Side-chain edits in a minibinder against an Oscillibacter protein

The binder covers a largely helical surface of its target, the DNA-directed RNA polymerase subunit alpha C-terminal domain-containing protein from Oscillibacter. Aromatic, aliphatic and methionine side chains line this surface, with charged residues among them. Because all structures here are modeled, every effect on binding is a prediction rather than a measurement.

Target sequence, possibly a single domain: MEQKISLDMPIEELDFSTRSYNCLTRSGILTLGALVDTSRRELGCIKNMGAKSMEEIEEKVRLCGYALKDTLRCDHLKKMQFLKKAHDHFFELTRSFNSTHFSPYSQDWVYPSVLSSSTGWEYVRKVVLMAYGVSDICSLPDDKEEEVNAFAIELTDMLFGRLSKQTTGYFR

Starting minibinder, 68 residues: SDEDLRLLIFAIDSASDFIEKLGDTEDGKKLIKAAEKIKKMDKNGASDEELLKEVRKFFKLVREIILN

Predicted complex (target, then binder):
């Protein structure tokens, strides 16, 4: 917490390898502050950024007293567990919806012309990510898991409520 | 991809009951304007990038309303 390097420190003064330096400067990352504001994922998208350069950048940022924005790697278990409540809710409604709104022998849980059963959860997940301004579940705020799941549940209810209105006449 | 974008635009239509519950509130009016803009842009052949930008704004607003 003490002895942090100034965020105004130019990249050339951080003793990066030539490869890492070139990757950073070609992408317009010229100060430590700009580097710290760049996510690990964004850095991974830089042309010619390899695993060794990523390791070097992460270590040097850490040695300066900082961490890359969203430094935690996407944890497969965290990804699965973070939206578990909403996921379980979605698939419970899918089971209920299929039993009451389509033929019992249909495998299409959702309206066949717009949504397939394989894409419905992706809809909820993508909308959640958009609403929080992130591209990945691992970037969702850890301390807001309950809030995010509540939001995802509301989205699910909106979707199934709309589909019920569109398909109610089929079973009547 | 194109199916994903179509799914997201359909999701905006699915929010219509939520918007109706807001009534004539400023939040409800904002959501209606945003939804109509997106539908008009889609009908007029706006690029996927342009549509996605507006769809992100729409769902950020929905989140803010639900959580506040």
């Amino acid at each position: 917490m003490e002895q942090k390097i100034s965020l105004d420190m130019p990249i050339e003064e951080l003793d990066f390898s030539t490869r890492s330096y070139n990757c950073l400067t070609r992408s317009g990352i010229l100060t430590l502050g700009a580097l710290v504001d760049t996510s690990r994922r964004e850095l991974g998208c830089i042309k010619n950024m390899g695993a060794k350069s990523m390791e070097e950048i992460e270590e040097k940022v850490r040695l300066c007293g900082y961490a890359l924005k969203d430094t935690l790697r996407c944890d497969h278990l965290k990804k699965m567990q973070f939206l578990k409540k909403a996921h379980d809710h979605f698939f419970e409604l899918t089971r209920s919806f299929n039993s009451t709104h389509f033929s019992p022998y249909s495998q299409d849980w959702v309206y066949p012309s717009v949504l397939s059963s394989s894409t419905g959860w992706e809809y909820v997940r993508k909308v959640v990510l958009m609403a929080y301004g992130v591209s990945d579940i691992c970037s969702l705020p850890d301390d807001k898991e309950e809030e995010v799941n509540a939001f995802a549940i509301e989205l699910t209810d909106m979707l199934f409520g709309r589909l019920s209105k569109q398909t109610t006449g089929y079973f009547r | 991809s194109d199916e994903d974008l179509r799914l997201l635009i359909f999701a905006i239509d699915s929010a219509s009951d939520f918007i109706e519950k807001l009534g004539d509130t400023e939040d409800g009016k904002k959501l209606i304007k945003a939804a109509e803009k997106i539908k008009k842009m889609d009908k007029n052949g706006a690029s996927d990038e342009e549509l996605l930008k507006e769809v992100r704004k729409f769902f950020k607003l929905v989140r803010e309303i639900i959580l506040n």

Helix 1 of the binder runs from target Y123 and K126 to M158, R162 and K165, while helix 3 reaches from target V127 and M130 across A131 and Y132 to E147, F151 and E154. Residues numbered above 100 always belong to the target. Each mutant is built on and compared with the working design, the best so far, which is initially the starting sequence.

The mutant F59→V + K60→E + R63→V is predicted to impair binding. In the starting design, F59 rests against target V127, K60 against A131, and R63 against A131, Y132 and F151, with a hydrogen bond to the A131 backbone. The mutant cannot be placed reliably on the target. Valine lacks arginine's reach and hydrogen-bonding group, but any of the edits could be responsible.

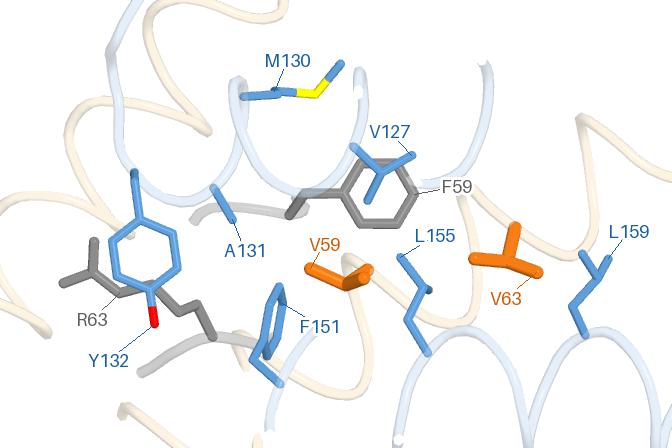
F59→V and R63→V near target V127, A131, Y132 and F151, with old side chains in gray, new ones in orange and target residues in blue. Dashes in these pictures mark polar contacts in a single prediction; the description keeps to bonds found in a majority of the models.

I66→V outperforms the starting design in silico. Valine keeps isoleucine's contacts with target F151 and E154, and on helix 1, S14 gains a contact with L159. A side chain shorter by one carbon may let the binder settle more comfortably. This mutant becomes the working design.

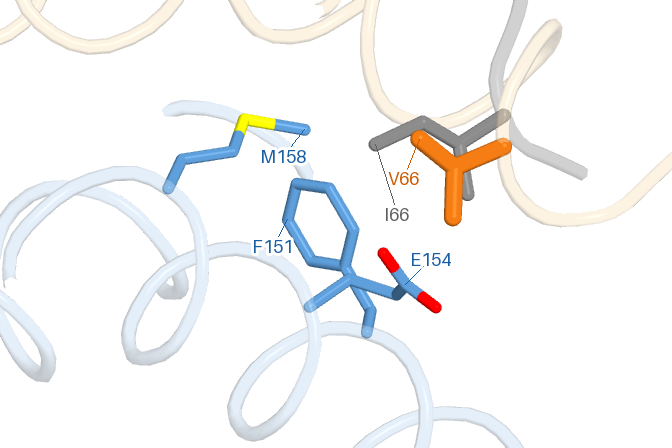
I66→V beside target F151, E154 and M158.

With F59→Y, predicted binding is essentially unchanged. The ring still lies against target V127 and now also meets A131. The site appears to accept a hydroxyl without rewarding it, and F59 stays.

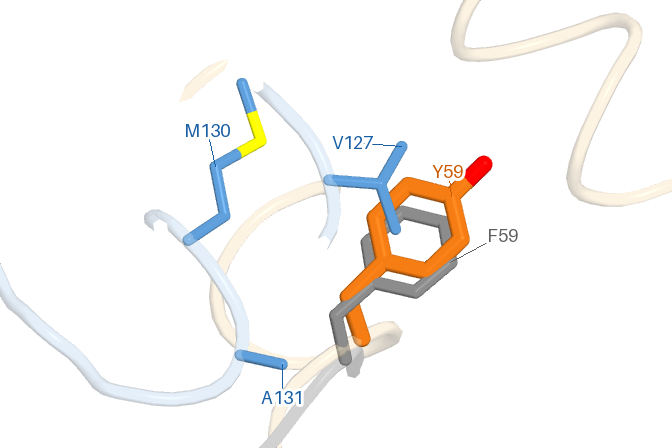
F59→Y beside target V127, M130 and A131.

D4→E performs about as well as the working design in silico. Aspartate forms a salt bridge with target K126, whereas the longer glutamate only grazes it. The bridge therefore seems to contribute little, and the edit is not kept.

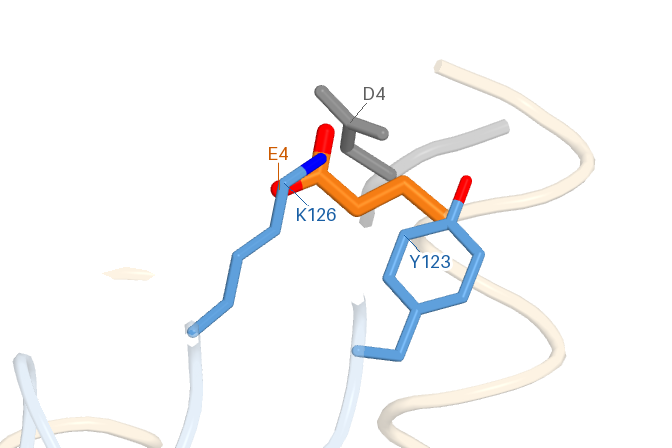
D4→E with target Y123 and K126.

Combining D13→S + L67→I is predicted to impair binding. D13 has a backbone hydrogen bond with target R162, and L67 lies against E147. The mutant's position on the target is too uncertain to show what replaces these contacts, and the pairing does not separate the edits.

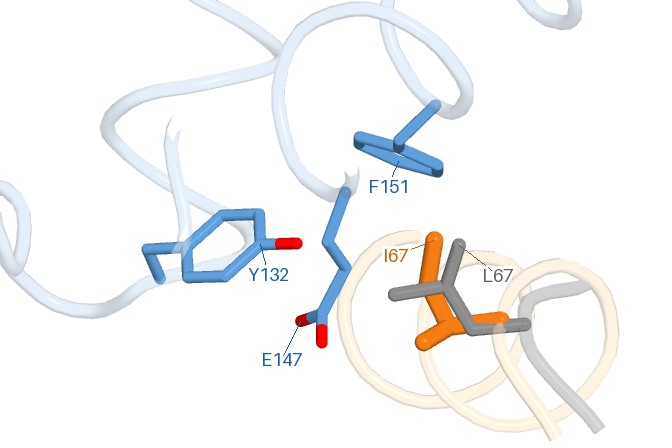
L67→I near target Y132, E147 and F151.

D13→S alone also underperforms in silico, again without a dependable placement. This edit is thus sufficient for a loss, leaving the effect of L67→I unknown. A backbone bond need not depend on the side chain, so the likelier cause is the removal of negative charge near target R162.

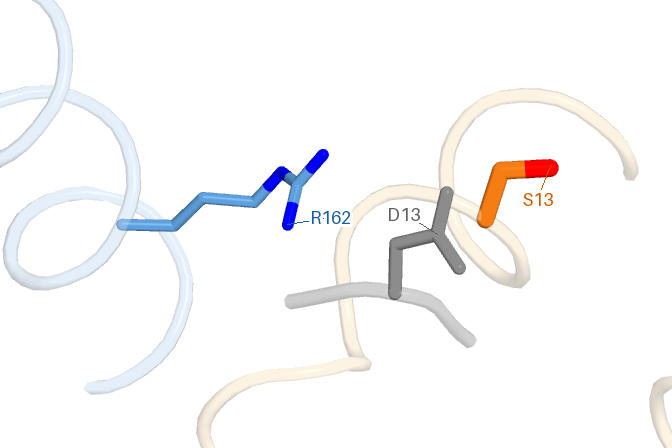
D13→S beside target R162.

For S14→L + A15→R, the prediction is a large impairment of binding. S14 hydrogen-bonds to target Y123 and sits against L159 and R162, while A15 just brushes M158. No reliable complex emerges. Both new side chains are much larger, so crowding is plausible, and the arginine also brings positive charge toward target R162.

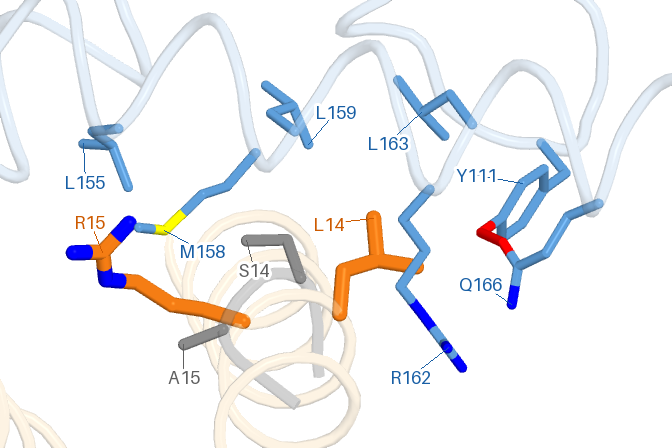
S14→L and A15→R near target M158, L159 and R162.

The mutant A11→I + S16→I + L67→V leaves predicted binding about level. Position 11 trades its contact with target Y123 for one with V127, position 16 loses its faint touch on R162, and V67 meets E147 as leucine did. Elsewhere, binder V62 gains F151 and S14 loses L159. Gains and losses may cancel, and none of the edits is retained.

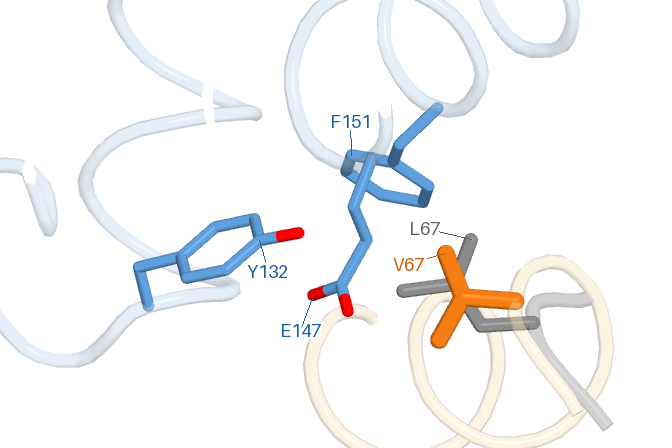
L67→V near target Y132, E147 and F151.

L7→I + I9→L + S14→A outperforms the working design by a wide margin in silico. I7 sits against target Y123, which leucine only skimmed, and position 9 has no lasting target contact in either form. A14 gives up serine's hydrogen bond to Y123, keeps L159 and R162, and adds M158. Target R162 also gains contact with binder F10 and D13, including a salt bridge to D13, while D17 loses its bridge to K165. A small, nonpolar, helix-favoring alanine plausibly suits this close approach, although no edit is isolated. All three enter the working design.

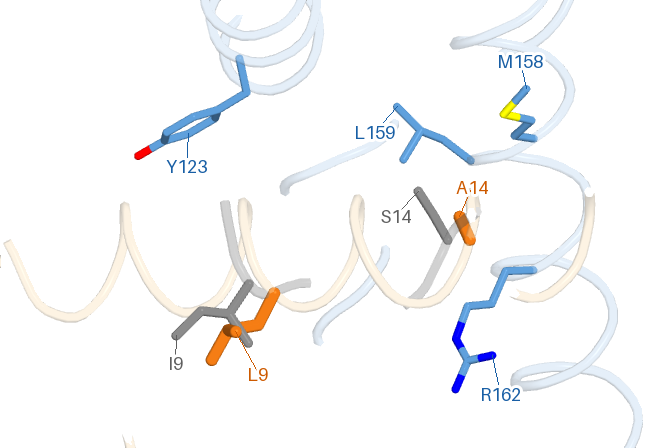
S14→A and I9→L with target Y123, M158, L159 and R162.

K60→R + R63→I is predicted to impair binding severely, and the complex can no longer be modeled with confidence. K60 had touched target A131, while R63 had bonded to the A131 backbone and lain against Y132 and F151. Position 60 keeps its charge, but isoleucine at 63 cannot make that side-chain bond. Suspicion falls on the loss of R63, though the pair does not prove it.

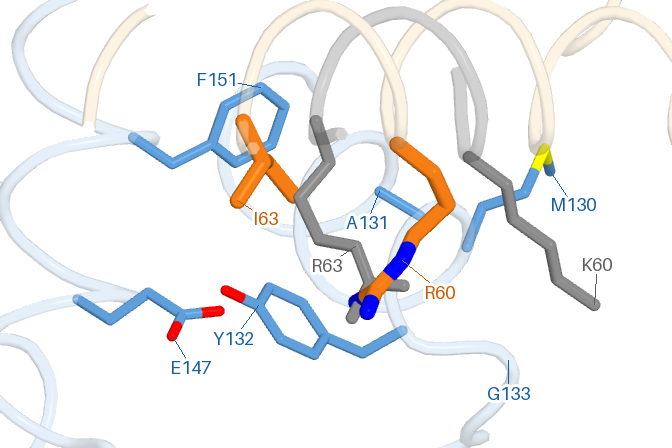
R63→I and K60→R near target A131, Y132 and F151.

In silico, V62→I + L67→F underperforms by a large margin. I62 meets target F151 as valine did, and F67 adds A150 to leucine's contacts with E147 and F151. On helix 1, however, D13 loses its contact and salt bridge with R162 and A14 loses M158, while D17 regains K165. Added bulk on helix 3 may shift helix 1 out of its favored fit.

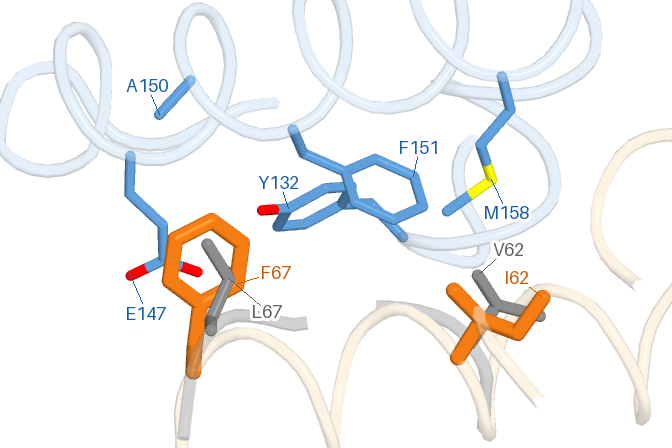
L67→F and V62→I near target E147, A150 and F151.

The mutant E3→D + F18→V + K21→Y is predicted to impair binding greatly. Position 3 loses its marginal contacts with target V114 and Y123, V18 still touches M158, and position 21 has no persistent partner before or after. Binder D4 loses its hydrogen bond and contact with Y123, and L8 loses M130. Valine may cover the methionine less well than a ring, but the contacts do not identify a single cause.

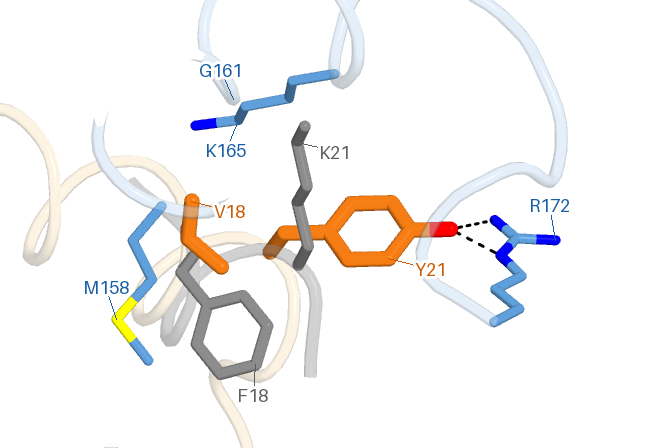
F18→V and K21→Y near target M158, G161 and K165, with the old binder laid onto the new pose.

On its own, D17→M strongly underperforms in silico. In the working design, D17 forms a salt bridge with target R162. Methionine lies against G161, R162 and K165 but offers no countercharge. D13 also makes less contact with R162, and D4 moves from Y123 to K126. Nonpolar contact appears to be a poor substitute for an acid beside these basic residues.

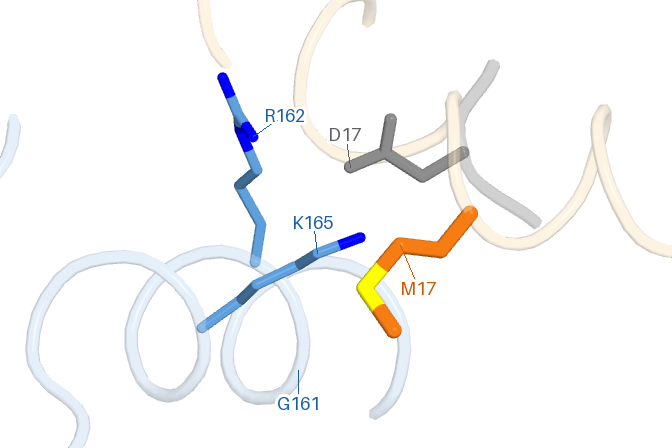
D17→M beside target G161, R162 and K165.

A large loss of binding is predicted for A14→G + K60→P + V62→T. Where alanine met target M158, L159 and R162, glycine only grazes M158 and R162. P60 still touches A131, but T62 largely withdraws from F151. Binder F59 gains M130, and D4 loses some contact with Y123. Glycine and proline both tend to destabilize helices, so the cost may lie in the fold as well as in the thinner interface.

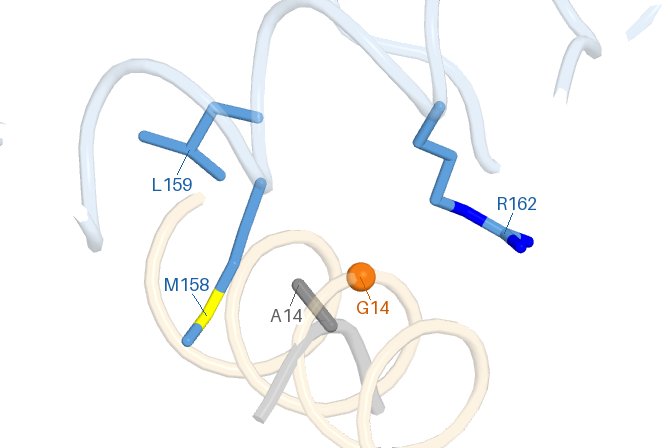
A14→G near target M158, L159 and R162.

L8→Y + D17→R falls far short of the working design in silico. Y8 extends leucine's contact with target M130 to K126 and V127, while R17 loses the salt bridge to R162 and scarcely reaches G161. The binder shifts: D4 leaves Y123, F10 exchanges L163 for Y123, and V62 gains M158. Losing the acid at 17 could explain the result, as with methionine, although the larger ring at 8 may contribute.

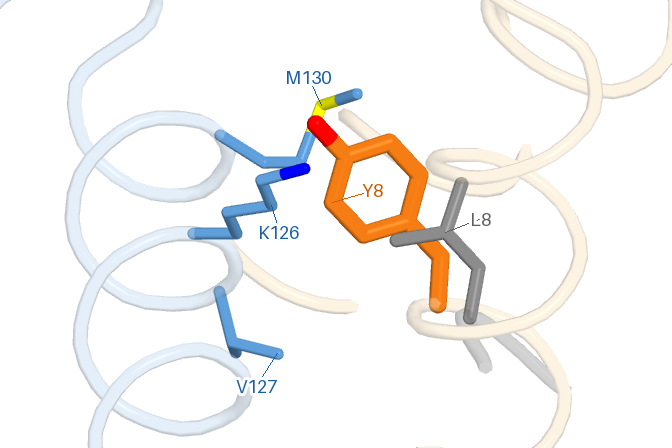
L8→Y near target K126, V127 and M130, with the old binder laid onto the new pose.

The pair F10→Y + A11→I is predicted to improve binding. Y10 keeps phenylalanine's contacts with target L115, L159, R162 and L163, adds Y111 and Q166, and hydrogen-bonds to Q166. I11 reaches V127, where alanine only brushed L159, though A14 loses its own L159 contact. Tyrosine seems suited to a nonpolar pocket with a polar rim, but credit cannot be assigned, since A11→I has otherwise appeared only in a neutral combination. Both edits pass into the working design.

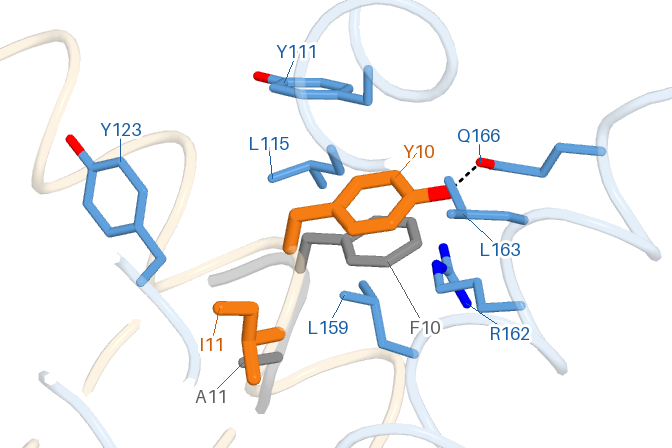
F10→Y and A11→I among target Y111, L115, L159, R162, L163 and Q166.

K39→I + R56→Y underperforms markedly in silico. Position 39, on helix 2, makes no sustained target contact with either residue, and Y56 lies against target M130 as arginine did. Binder Y10 loses L159, R162 and L163, while I7 gains V114, I11 gains L159 and D13 gains a backbone hydrogen bond with R162. The partial withdrawal of Y10 may be the cost, but the local contacts do not explain it.

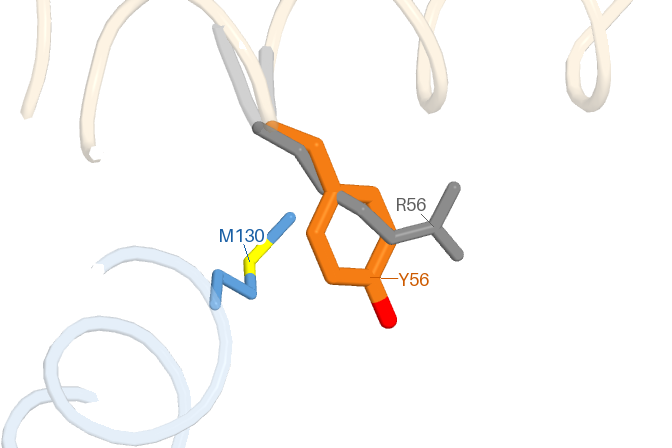
R56→Y beside target M130.

With K60→E + R63→Q, binding is predicted to be much impaired. E60 still touches target A131. Q63 retains A131, Y132 and F151, but hydrogen-bonds to Y132 in place of the A131 backbone, and binder Y10 trades L115 for V114. Touching the same neighbors seems insufficient, perhaps because the backbone bond is lost, or because the loss of positive charge is unfavorable near target E147.

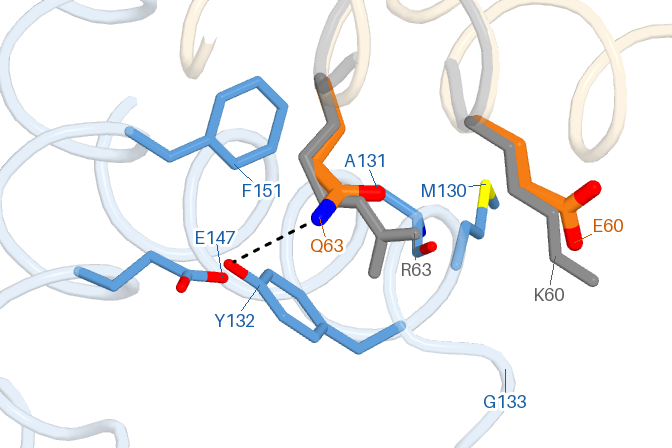
R63→Q and K60→E near target A131, Y132 and E147.

The mutant D4→E + D13→S + R56→Y heavily underperforms in silico. E4 stays against target Y123 but exchanges its hydrogen bond there for a salt bridge with K126. S13 loses the salt bridge to R162 and hardly contacts it, Y56 still meets M130, and binder A14 loses M158. On an earlier working design, D4→E was neutral and D13→S unfavorable, which points toward position 13 without clearing R56→Y.

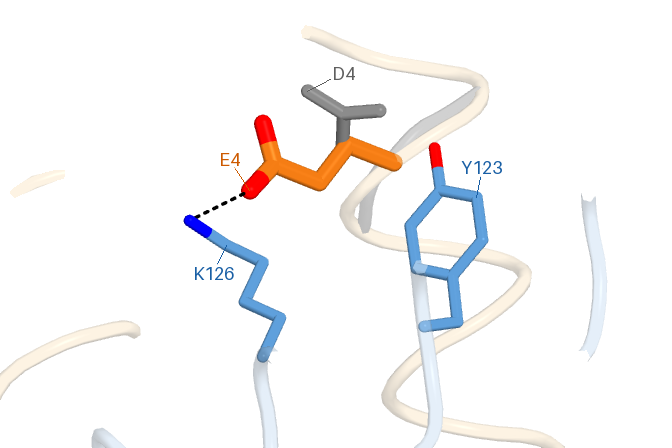
D4→E with target Y123 and K126.

The best design overall carries L7→I + I9→L + F10→Y + A11→I + S14→A + I66→V. It far outperforms the starting design in silico, and its interface is modeled with confidence.

Final sequence: SDEDLRILLYIIDAASDFIEKLGDTEDGKKLIKAAEKIKKMDKNGASDEELLKEVRKFFKLVREIVLN

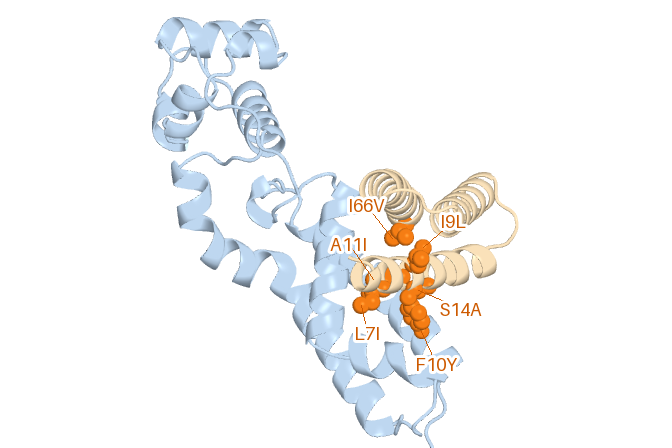
The whole final complex, with the target in pale blue, the binder in pale orange and the side chains that differ from the start as orange spheres.

On helix 1, the predictions favor acids at binder positions 13 and 17, both paired with target R162. Replacing either one alone is predicted to impair binding. Around them, the favored arrangement has tyrosine at 10, against target Y111, L115, L159 and L163 and bonded to Q166, isoleucines at 7 and 11 against Y123 and V127, and alanine at 14 against M158 and R162. These preferences come from combined edits and are individually less certain. Binder L8 and F18 cover target M130 and M158, while position 4 appears to accept either acid.

On helix 3, the predictions favor an aromatic ring at 59 against target V127, arginine at 63 bonded to the A131 backbone, and modest aliphatic side chains at 62, 66 and 67 along F151, E154 and E147. Every mutant replacing R63 underperforms in silico, although each also changes K60. The predictions likewise disfavor combinations that place leucine or glycine at 14, proline at 60, tyrosine at 56, or extra bulk at 62 and 67. Above all, they favor close nonpolar fit that preserves the charge pairing with target R162, and they do not reward added contact that disturbs it.